The target is a DUF1934 domain-containing protein from Dubosiella newyorkensis.

Target sequence: MTHVIVLKNLKNDEIVFQGNGEMIIEENGNWKISFQDRSRTFHYAFEEPRYVMDHKTDMAVHLEFDENEEKNGWIETVYGRIDVQVKTRFLQVMKDAIEFAYTLSIHGEEETFHFRLEYTKRSDEVCKQ

Starting nanobody, numbered sequentially along the chain: QVQLQESGGGLVQAGGSLRLSCAASGRTSSSHAMGWYRQAPGKERELVATINSLGIKLYADSVRGRFTIARDNAKNTVYLQMNSLNPEDTAVYYCNARVIDEDSGEATDYWGQGTQVTVSS

Predicted starting complex, target first:
Amino acid sequence: MTHVIVLKNLKNDEIVFQGNGEMIIEENGNWKISFQDRSRTFHYAFEEPRYVMDHKTDMAVHLEFDENEEKNGWIETVYGRIDVQVKTRFLQVMKDAIEFAYTLSIHGEEETFHFRLEYTKRSDEVCKQ
Amino acid sequence: QVQLQESGGGLVQAGGSLRLSCAASGRTSSSHAMGWYRQAPGKERELVATINSLGIKLYADSVRGRFTIARDNAKNTVYLQMNSLNPEDTAVYYCNARVIDEDSGEATDYWGQGTQVTVSS
């Protein structure tokens, strides 16, 4: 099902992506979202309490989020795979969005992130013909 | 077509600090990684630090804890703050932008001309 996607970095108020994406919603409320432009591919999956992020941009990134425990992730570089730790600060699931904040630890260096992924069903997806 | 202009190099005593800047111009986007590489005489070019389009930072082991990369997207500029410098950090420092080619899907690297950093003992 086509959705209007906005991925926003809330630390600096930057729009990371804005455009169309495809969303699959399962009967149990789990969902998957995929969106891309010419140079970047983004995939998100929610299977409560598990939230997964896969990015293929200038590097490949896989992160898993869980508010109840620290998770592992990885980054693929030209120098090989780097394992990382993800400490979820919160996941806030809303009707048409998920807001997530986390700390990423890479070789003992910590950095914080805060994003919102918005996914609104397109109003023109209902065919009038 | 990305053009990169480095600045901020120079001579510094061991234990000192320098800040490198690299301004990007031309066809840039927020979907590209930027970083710093260095090359000492007689050695291969090596990664120093990179920051991807989403703010993920990576550092070479030799500089972790001493160097910090930062990016100002509004100015299309990346910075490298270098603290606790030692003579082993002496090299030409090159700015890099890695962009995925829209037509081929391949990564294309753009390089600056380099700026010399010399650390005296």
């Amino acid at each position: 099902m086509t959705h209007v996607i906005v991925l926003k970095n809330l630390k600096n108020d930057e729009i990371v992506f804005q455009g169309n994406g495809e969303m699959i919603i399962e009967e149990n409320g789990n969902w998957k979202i995929s969106f891309q432009d010419r140079s970047r591919t983004f995939h998100y999956a929610f299977e409560e309490p598990r939230y997964v992020m896969d990015h293929k941009t200038d590097m490949a990134v896989h992160l898993e989020f869980d508010e109840n425990e620290e998770k592992n992730g990885w980054i693929e570089t030209v120098y090989g795979r780097i394992d990382v730790q993800v400490k979820t600060r919160f996941l806030q699931v809303m009707k048409d969005a998920i807001e997530f904040a986390y700390t990423l630890s890479i070789h003992g260096e910590e950095e914080t992130f805060h994003f919102r992924l918005e996914y609104t069903k397109r109003s023109d997806e209902v065919c009038k013909q | 077509q990305v053009q990169l202009q480095e600045s901020g190099g120079g001579l510094v005593q061991a234990g000192g600090s320098l800040r490198l800047s690299c301004a990007a111009s031309g066809r840039t986007s927020s979907s590209h990684a930027m970083g710093w590489y260095r090359q000492a005489p007689g050695k291969e070019r090596e990664l120093v630090a990179t920051i991807n389009s989403l703010g993920i930072k990576l550092y070479a082991d030799s500089v972790r804890g001493r160097f910090t990369i930062a990016r100002d997207n509004a100015k299309n500029t990346v910075y490298l703050q270098m603290n606790s410098l030692n003579p082993e950090d002496t090299a030409v420092y090159y700015c890099n932008a890695r962009v995925i080619d829209e037509d081929s899907g391949e990564a294309t690297d753009y390089w600056g001309q380099g700026t010399q950093v010399t650390v005296s003992s």

All structures and effects on binding described here are computational predictions, and none has been measured.

The first mutant changes the nanobody's lysine 57 to glutamate, and is predicted to weaken binding greatly. Lys57, in CDR2, forms a salt bridge with the target's Glu111, whereas the mutant cannot be placed on the target reliably. The likely cause is that the replacement turns an attraction into a repulsion between negative charges. The starting sequence remains the best design so far.

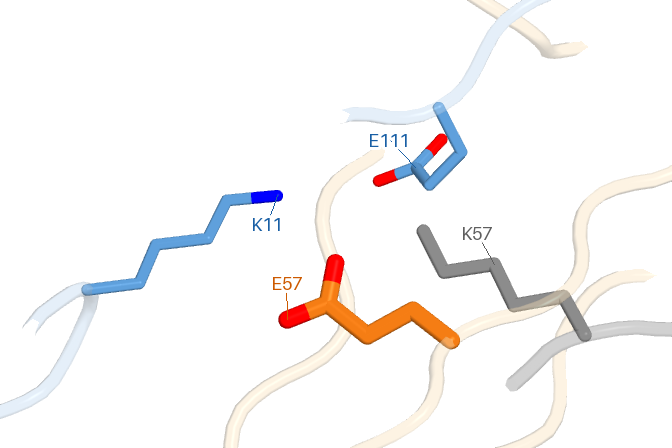
Lysine 57 to glutamate near the target's Lys11 and Glu111, with the old side chain in gray, the new one in orange and target residues in blue. Dashes in these pictures mark polar contacts in a single prediction; the description keeps to bonds found in a majority of the models.

Changing serine 53 to isoleucine, also in CDR2, gives a poorer predicted binder. Ser53 hydrogen bonds to the target's Asp58 through both its side chain and its backbone, and with isoleucine no dependable binding position emerges. A branched hydrocarbon probably suits this polar spot badly, as it adds bulk and has no hydroxyl to offer the aspartate. Serine stays.

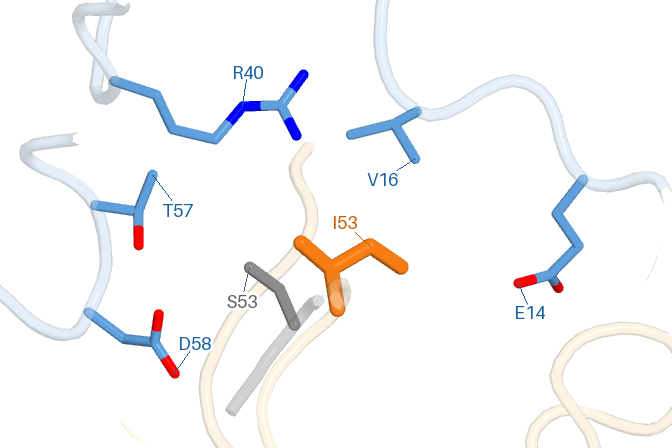
Serine 53 to isoleucine, with the target's Arg40, Thr57 and Asp58.

The next mutant combines histidine 32 to asparagine, isoleucine 56 to valine and leucine 58 to tyrosine. The modelled interaction is about as strong as before. In CDR1, position 32 trades a faint contact with the target's Asp58 for one with Ser39. In CDR2, the shorter Val56 keeps the target's Leu104 and Phe113 but gives up Val61 and Ile75 for Met59. Tyr58 keeps the target's Ile82 and exchanges Met59 and Ile106 for Ile75 and Thr77.

Elsewhere, the nanobody's Ser53 gains a hydrogen bond to the target's Arg40, while backbone bonds from Ala33 and Ser53 to the target's Asp58 disappear. Gains and losses may roughly cancel, and none of the replacements is kept.

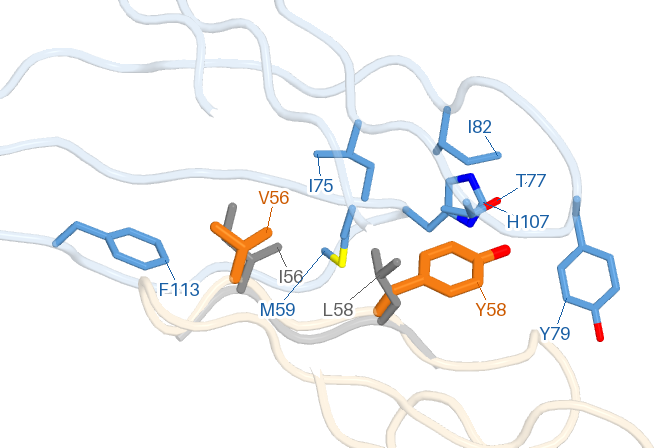
Isoleucine 56 to valine and leucine 58 to tyrosine, among the target's Met59, Ile75, Thr77, Ile82 and Phe113.

With serine 31 to glutamine, in CDR1, predicted binding is essentially unchanged. Like serine, glutamine rests against the target's Arg40, and it adds a hydrogen bond to Asp37. An extra bond need not be a net gain, perhaps because a long, flexible side chain must give up freedom and surrounding water to make it. The starting sequence is retained.

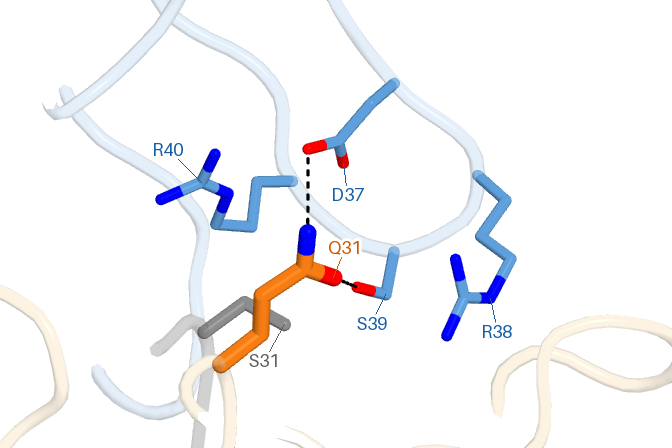
Serine 31 to glutamine, beside the target's Asp37, Ser39 and Arg40.

Changing serine 31 to asparagine is predicted to strengthen binding. Asn31 keeps the contact with the target's Arg40 and now hydrogen bonds to it, while the nanobody's framework Asn73 settles against the target's Glu14. Asparagine carries the same amide as glutamine on a shorter stalk, so the difference probably lies in where that group lands. This mutant becomes the best design so far.

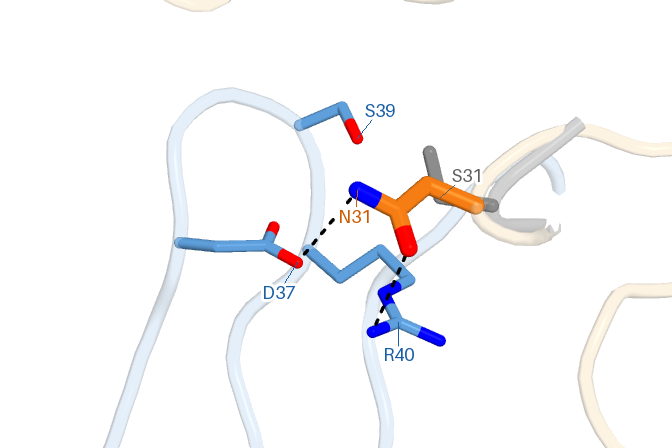
Serine 31 to asparagine, beside the target's Asp37, Ser39 and Arg40.

Pairing alanine 33 to glycine with leucine 54 to arginine makes the modelled interaction much weaker. Ala33 in CDR1 lies against the target's Asp58, and Leu54 in CDR2 against Val16, His55 and Phe115. The mutant has no reliable placement. Glycine removes a methyl group and loosens the backbone, while arginine brings charge to a largely nonpolar patch. Either could be responsible, and both are dropped.

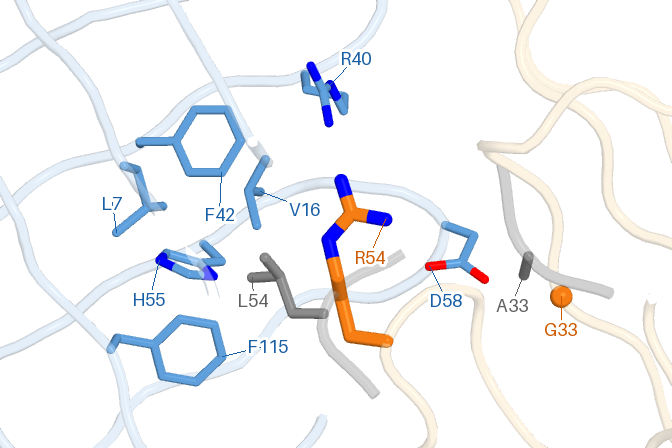
Leucine 54 to arginine and alanine 33 to glycine, with the target's Val16, His55, Asp58 and Phe115.

Leucine 58 to proline together with arginine 98 to phenylalanine yields a far poorer predicted binder. The nanobody's Leu58 normally nestles among the target's Met59, Ile82 and Ile106, while Arg98 in CDR3 only grazes Val78. The prediction no longer settles on a complex. Proline could both shorten the hydrophobic reach and distort the backbone, although the phenylalanine may share the blame. Neither is carried forward.

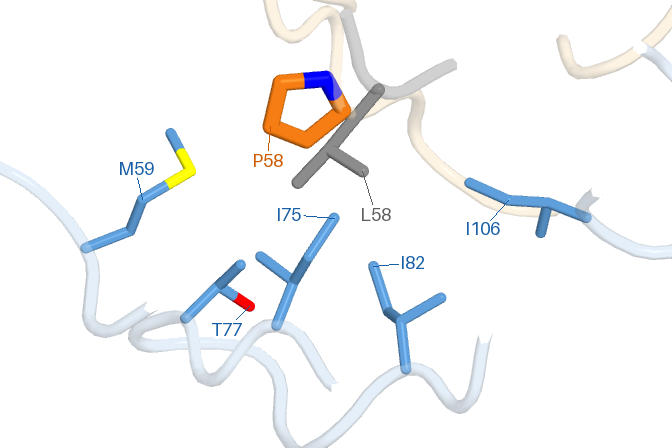
Leucine 58 to proline, near the target's Met59, Ile82 and Ile106.

The next mutant carries alanine 33 to threonine and glutamate 102 to aspartate. The modelled interaction gets much stronger. Where Ala33 simply leaned on the target's Asp58, Thr33 hydrogen bonds to it. In CDR3, Glu102 lay against the target's Arg38, and the shorter Asp102 only brushes Arg38 and Ser39.

The nanobody's Asn31 also gains hydrogen bonds to the side chain and backbone of the target's Ser39, and a contact with Thr57. A better-fitting polar network around CDR1 is a plausible explanation, but the contributions of the replacements cannot be separated. Both enter the best design so far.

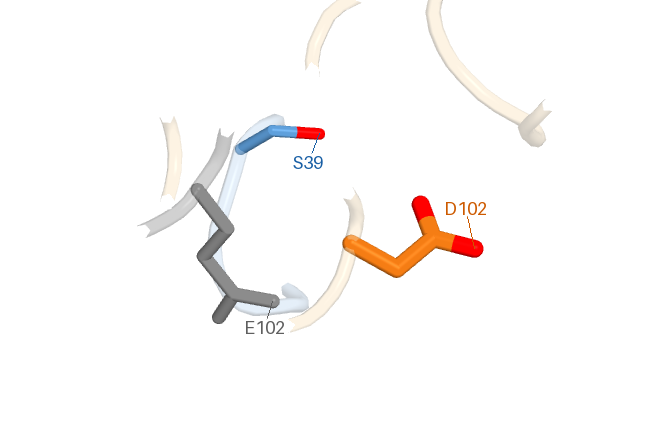
Glutamate 102 to aspartate near the target's Ser39, with the old binder laid onto the new pose.

Leucine 54 to tryptophan leaves predicted binding about level. Leu54 touches the target's Val16 and His55. The larger ring lets go of Val16, keeps His55, spreads over Met53, Val61, Phe113 and Phe115, and hydrogen bonds to Thr57. The site evidently has room for a large aromatic group, but the contacts do not explain why filling it brings no gain. Leucine is kept.

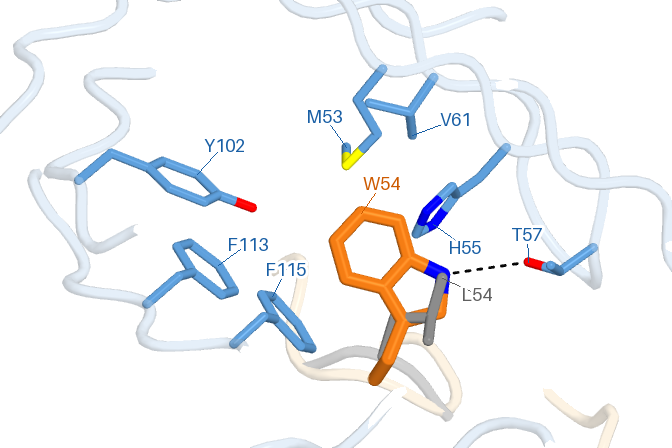
Leucine 54 to tryptophan, among the target's Met53, His55, Thr57, Val61, Phe113 and Phe115.

Asparagine 52 to leucine, in CDR2, is predicted to weaken binding sharply. Asn52 hydrogen bonds to the target's Asp58, while leucine only presses against Asp58 and Met59. The nanobody's Ser53 gains hydrogen bonds, but its Leu58 loses the target's Ile106 and its Asp103 loses a backbone bond to Arg38. A bulky nonpolar group beside the aspartate probably hinders its solvation and shifts the surrounding fit. The replacement is discarded.

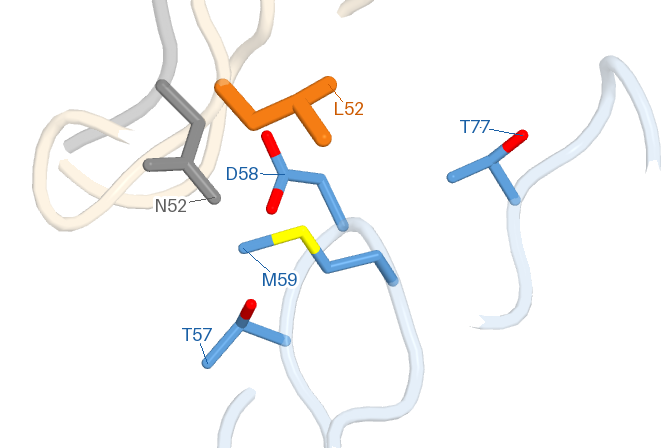
Asparagine 52 to leucine, next to the target's Thr57, Asp58 and Met59.

Combining serine 30 to aspartate, leucine 54 to proline and glycine 55 to leucine produces a much poorer predicted binder. Ser30 in CDR1 skims the target's Asp37 and Arg40, Leu54 meets Val16 and His55, and Gly55 lies lightly by Glu111 and Phe113. The mutant's position on the target is uncertain. Introducing a rigid proline while removing a flexible glycine may reshape CDR2, and Asp30 could repel the target's Asp37. The best design so far is unchanged.

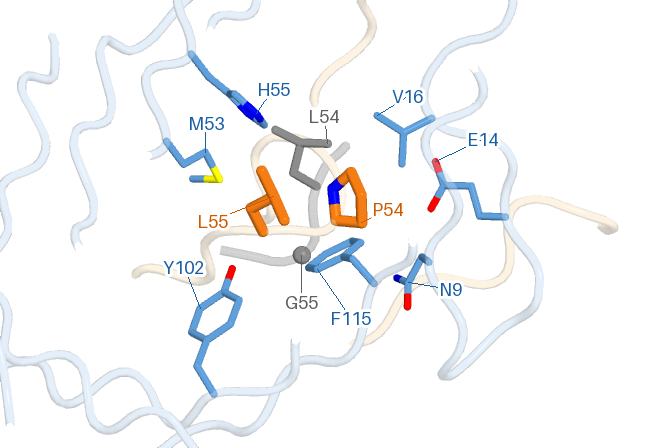
Leucine 54 to proline and glycine 55 to leucine, with the target's Val16, Met53, His55 and Phe115.

For leucine 58 to phenylalanine with aspartate 102 to asparagine, the modelled interaction gets far weaker. The nanobody's position 58 moves from the target's Ile106 to Ile82. Asn102 makes closer contact than aspartate did, hydrogen bonding to the backbone of the target's Asp37, Arg38 and Arg40. Meanwhile, the nanobody's Asn31 regains its bond to Arg40 but loses its hold on Ser39 and Thr57.

The new CDR3 bonds may come at CDR1's expense, and a negative charge near the target's arginines is gone. Since tyrosine at 58 was tolerated in another combination, an aromatic ring alone is not an obvious explanation. Neither replacement is kept.

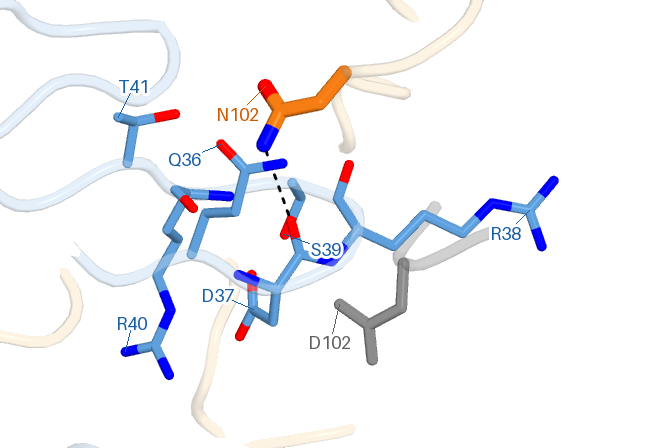
Aspartate 102 to asparagine by the target's Asp37, Arg38, Ser39 and Arg40, with the old binder laid onto the new pose.

Asparagine 31 to leucine plus asparagine 52 to arginine is predicted to weaken binding severely. Asn31 hydrogen bonds to the target's Ser39 and the backbone of Asp58, and Asn52 also bonds to Asp58. No trustworthy complex is found for the mutant. Leucine's side chain cannot make such bonds, and arginine, though opposite in charge to aspartate, may be too large for the space. Both asparagines stay.

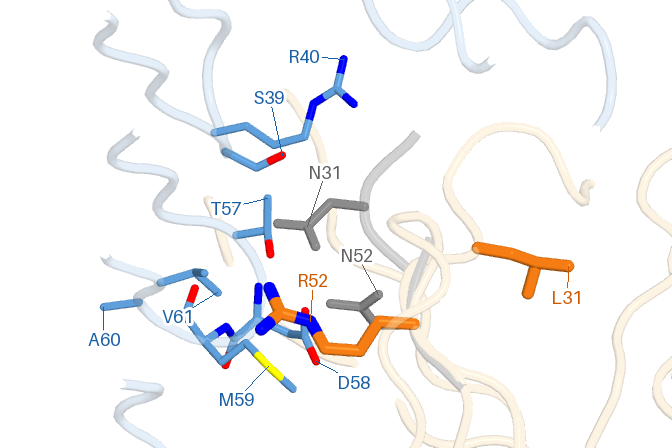
Asparagine 52 to arginine and asparagine 31 to leucine near the target's Ser39, Arg40, Asp58 and Met59, with the mutant laid onto the earlier design's pose.

A mutant with isoleucine 56 to arginine, isoleucine 100 to serine and aspartate 103 to tyrosine is a far poorer predicted binder. Ile56 sits among the target's Met59, Val61, Ile75 and Phe113. In CDR3, Ile100 grazes the target's Ser39 and the backbone of Asp103 bonds to Arg38. The mutant cannot be docked with any certainty. Burying a charge in the hydrophobic pocket is the most obvious suspect, though it is not tested alone. All are dropped.

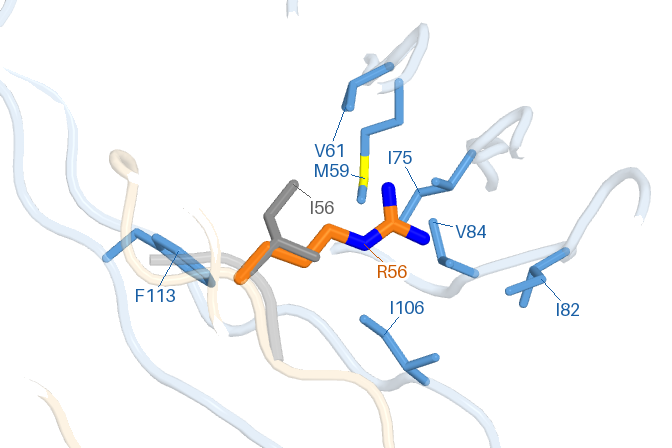
Isoleucine 56 to arginine among the target's Met59, Val61, Ile75 and Phe113, with the mutant laid onto the earlier design's pose.

With histidine 32 to lysine, asparagine 52 to glycine and valine 99 to isoleucine, the modelled interaction gets stronger. Lys32 lightly touches the target's Asp58, where histidine had no stable contact. Gly52 gives up asparagine's hydrogen bond and just brushes the target's Asp58 and Met59. Position 99, in CDR3, has no consistent target contact either way.

The nanobody's Ser53 now bonds to Asp58 through side chain and backbone, and Ile56 reaches the target's Leu104, although backbone bonds from Gly65 and Asp103 are lost. Glycine may let CDR2 settle closer, and lysine may add electrostatic attraction, but no single replacement can be credited. Together they form the new best design so far.

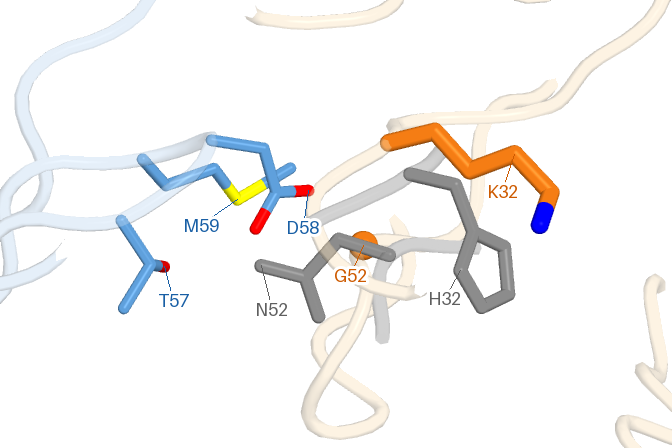
Asparagine 52 to glycine and histidine 32 to lysine, near the target's Thr57, Asp58 and Met59.

Serine 53 to histidine with leucine 58 to glutamate is predicted to weaken binding considerably. His53 lies against the target's Thr57 and Asp58 and keeps the backbone bond to Asp58, but serine's side-chain bond is gone. The nanobody's Glu58 retains the target's Ile82 and loses Ile106. Both the missing hydroxyl and a charge on a hydrophobic surface could contribute, and neither replacement is kept.

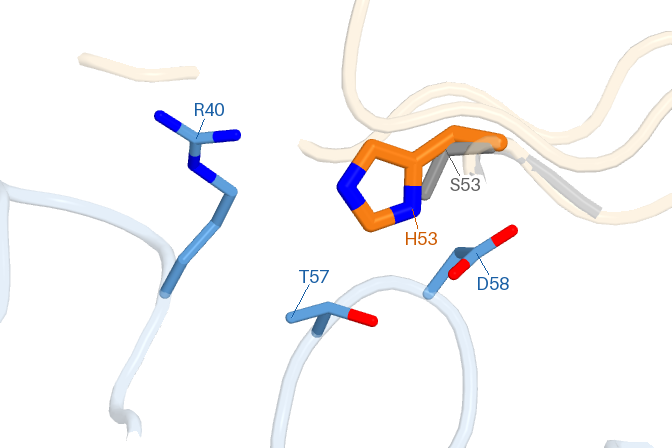
Serine 53 to histidine, with the target's Arg40, Thr57 and Asp58.

The best design overall carries serine 31 to asparagine, histidine 32 to lysine, alanine 33 to threonine, asparagine 52 to glycine, valine 99 to isoleucine and glutamate 102 to aspartate. It is a far better predicted binder than the starting nanobody, and its interface is modelled with confidence.

Final sequence: QVQLQESGGGLVQAGGSLRLSCAASGRTSSNKTMGWYRQAPGKERELVATIGSLGIKLYADSVRGRFTIARDNAKNTVYLQMNSLNPEDTAVYYCNARIIDDDSGEATDYWGQGTQVTVSS

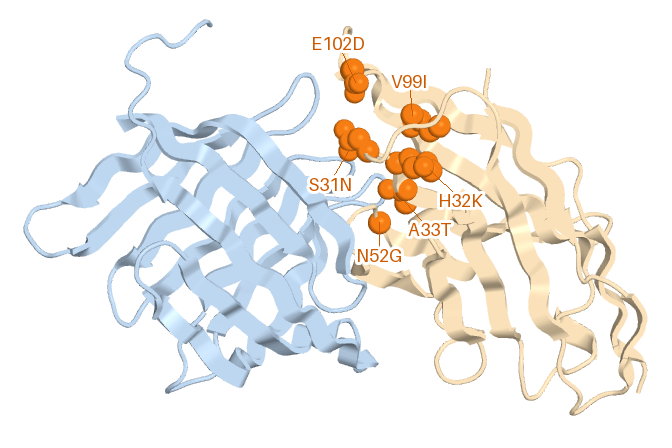
The final complex, with the target in pale blue, the nanobody in pale orange and side chains that differ from the start as orange spheres.

The predictions favor compact polar side chains facing the target's loops. The nanobody's Thr33 and Ser53 hydrogen bond to the target's Asp58, and Asn31 links that residue's backbone with Ser39. In CDR3, Asp102 bonds to the target's Ser39 and Asp103 forms a salt bridge with Arg38. Position 52 appears to need little bulk more than it needs a hydrogen bond of its own.

Against the target's strands, the predictions favor hydrophobic residues in CDR2: Leu54 on Val16 and His55, Ile56 among Met59, Val61, Ile75, Leu104 and Phe113, and Leu58 on Ile82 and Ile106. Between them, a positive charge at 57 pairs with the target's Glu111. The framework adds support, with Tyr37 and Leu47 at the target's Tyr79, Arg64 at His107 and Glu109, and Asn73 at Glu14.

The clearest things to avoid, by these predictions, are a negative charge at the nanobody's position 57 and bulky nonpolar groups at 52 or 53. Charges at 54, 56 or 58 and prolines at 54 or 58 also look unfavorable, though they appear only alongside other replacements. Extra contacts alone, as with glutamine at 31 or tryptophan at 54, do not ensure stronger predicted binding.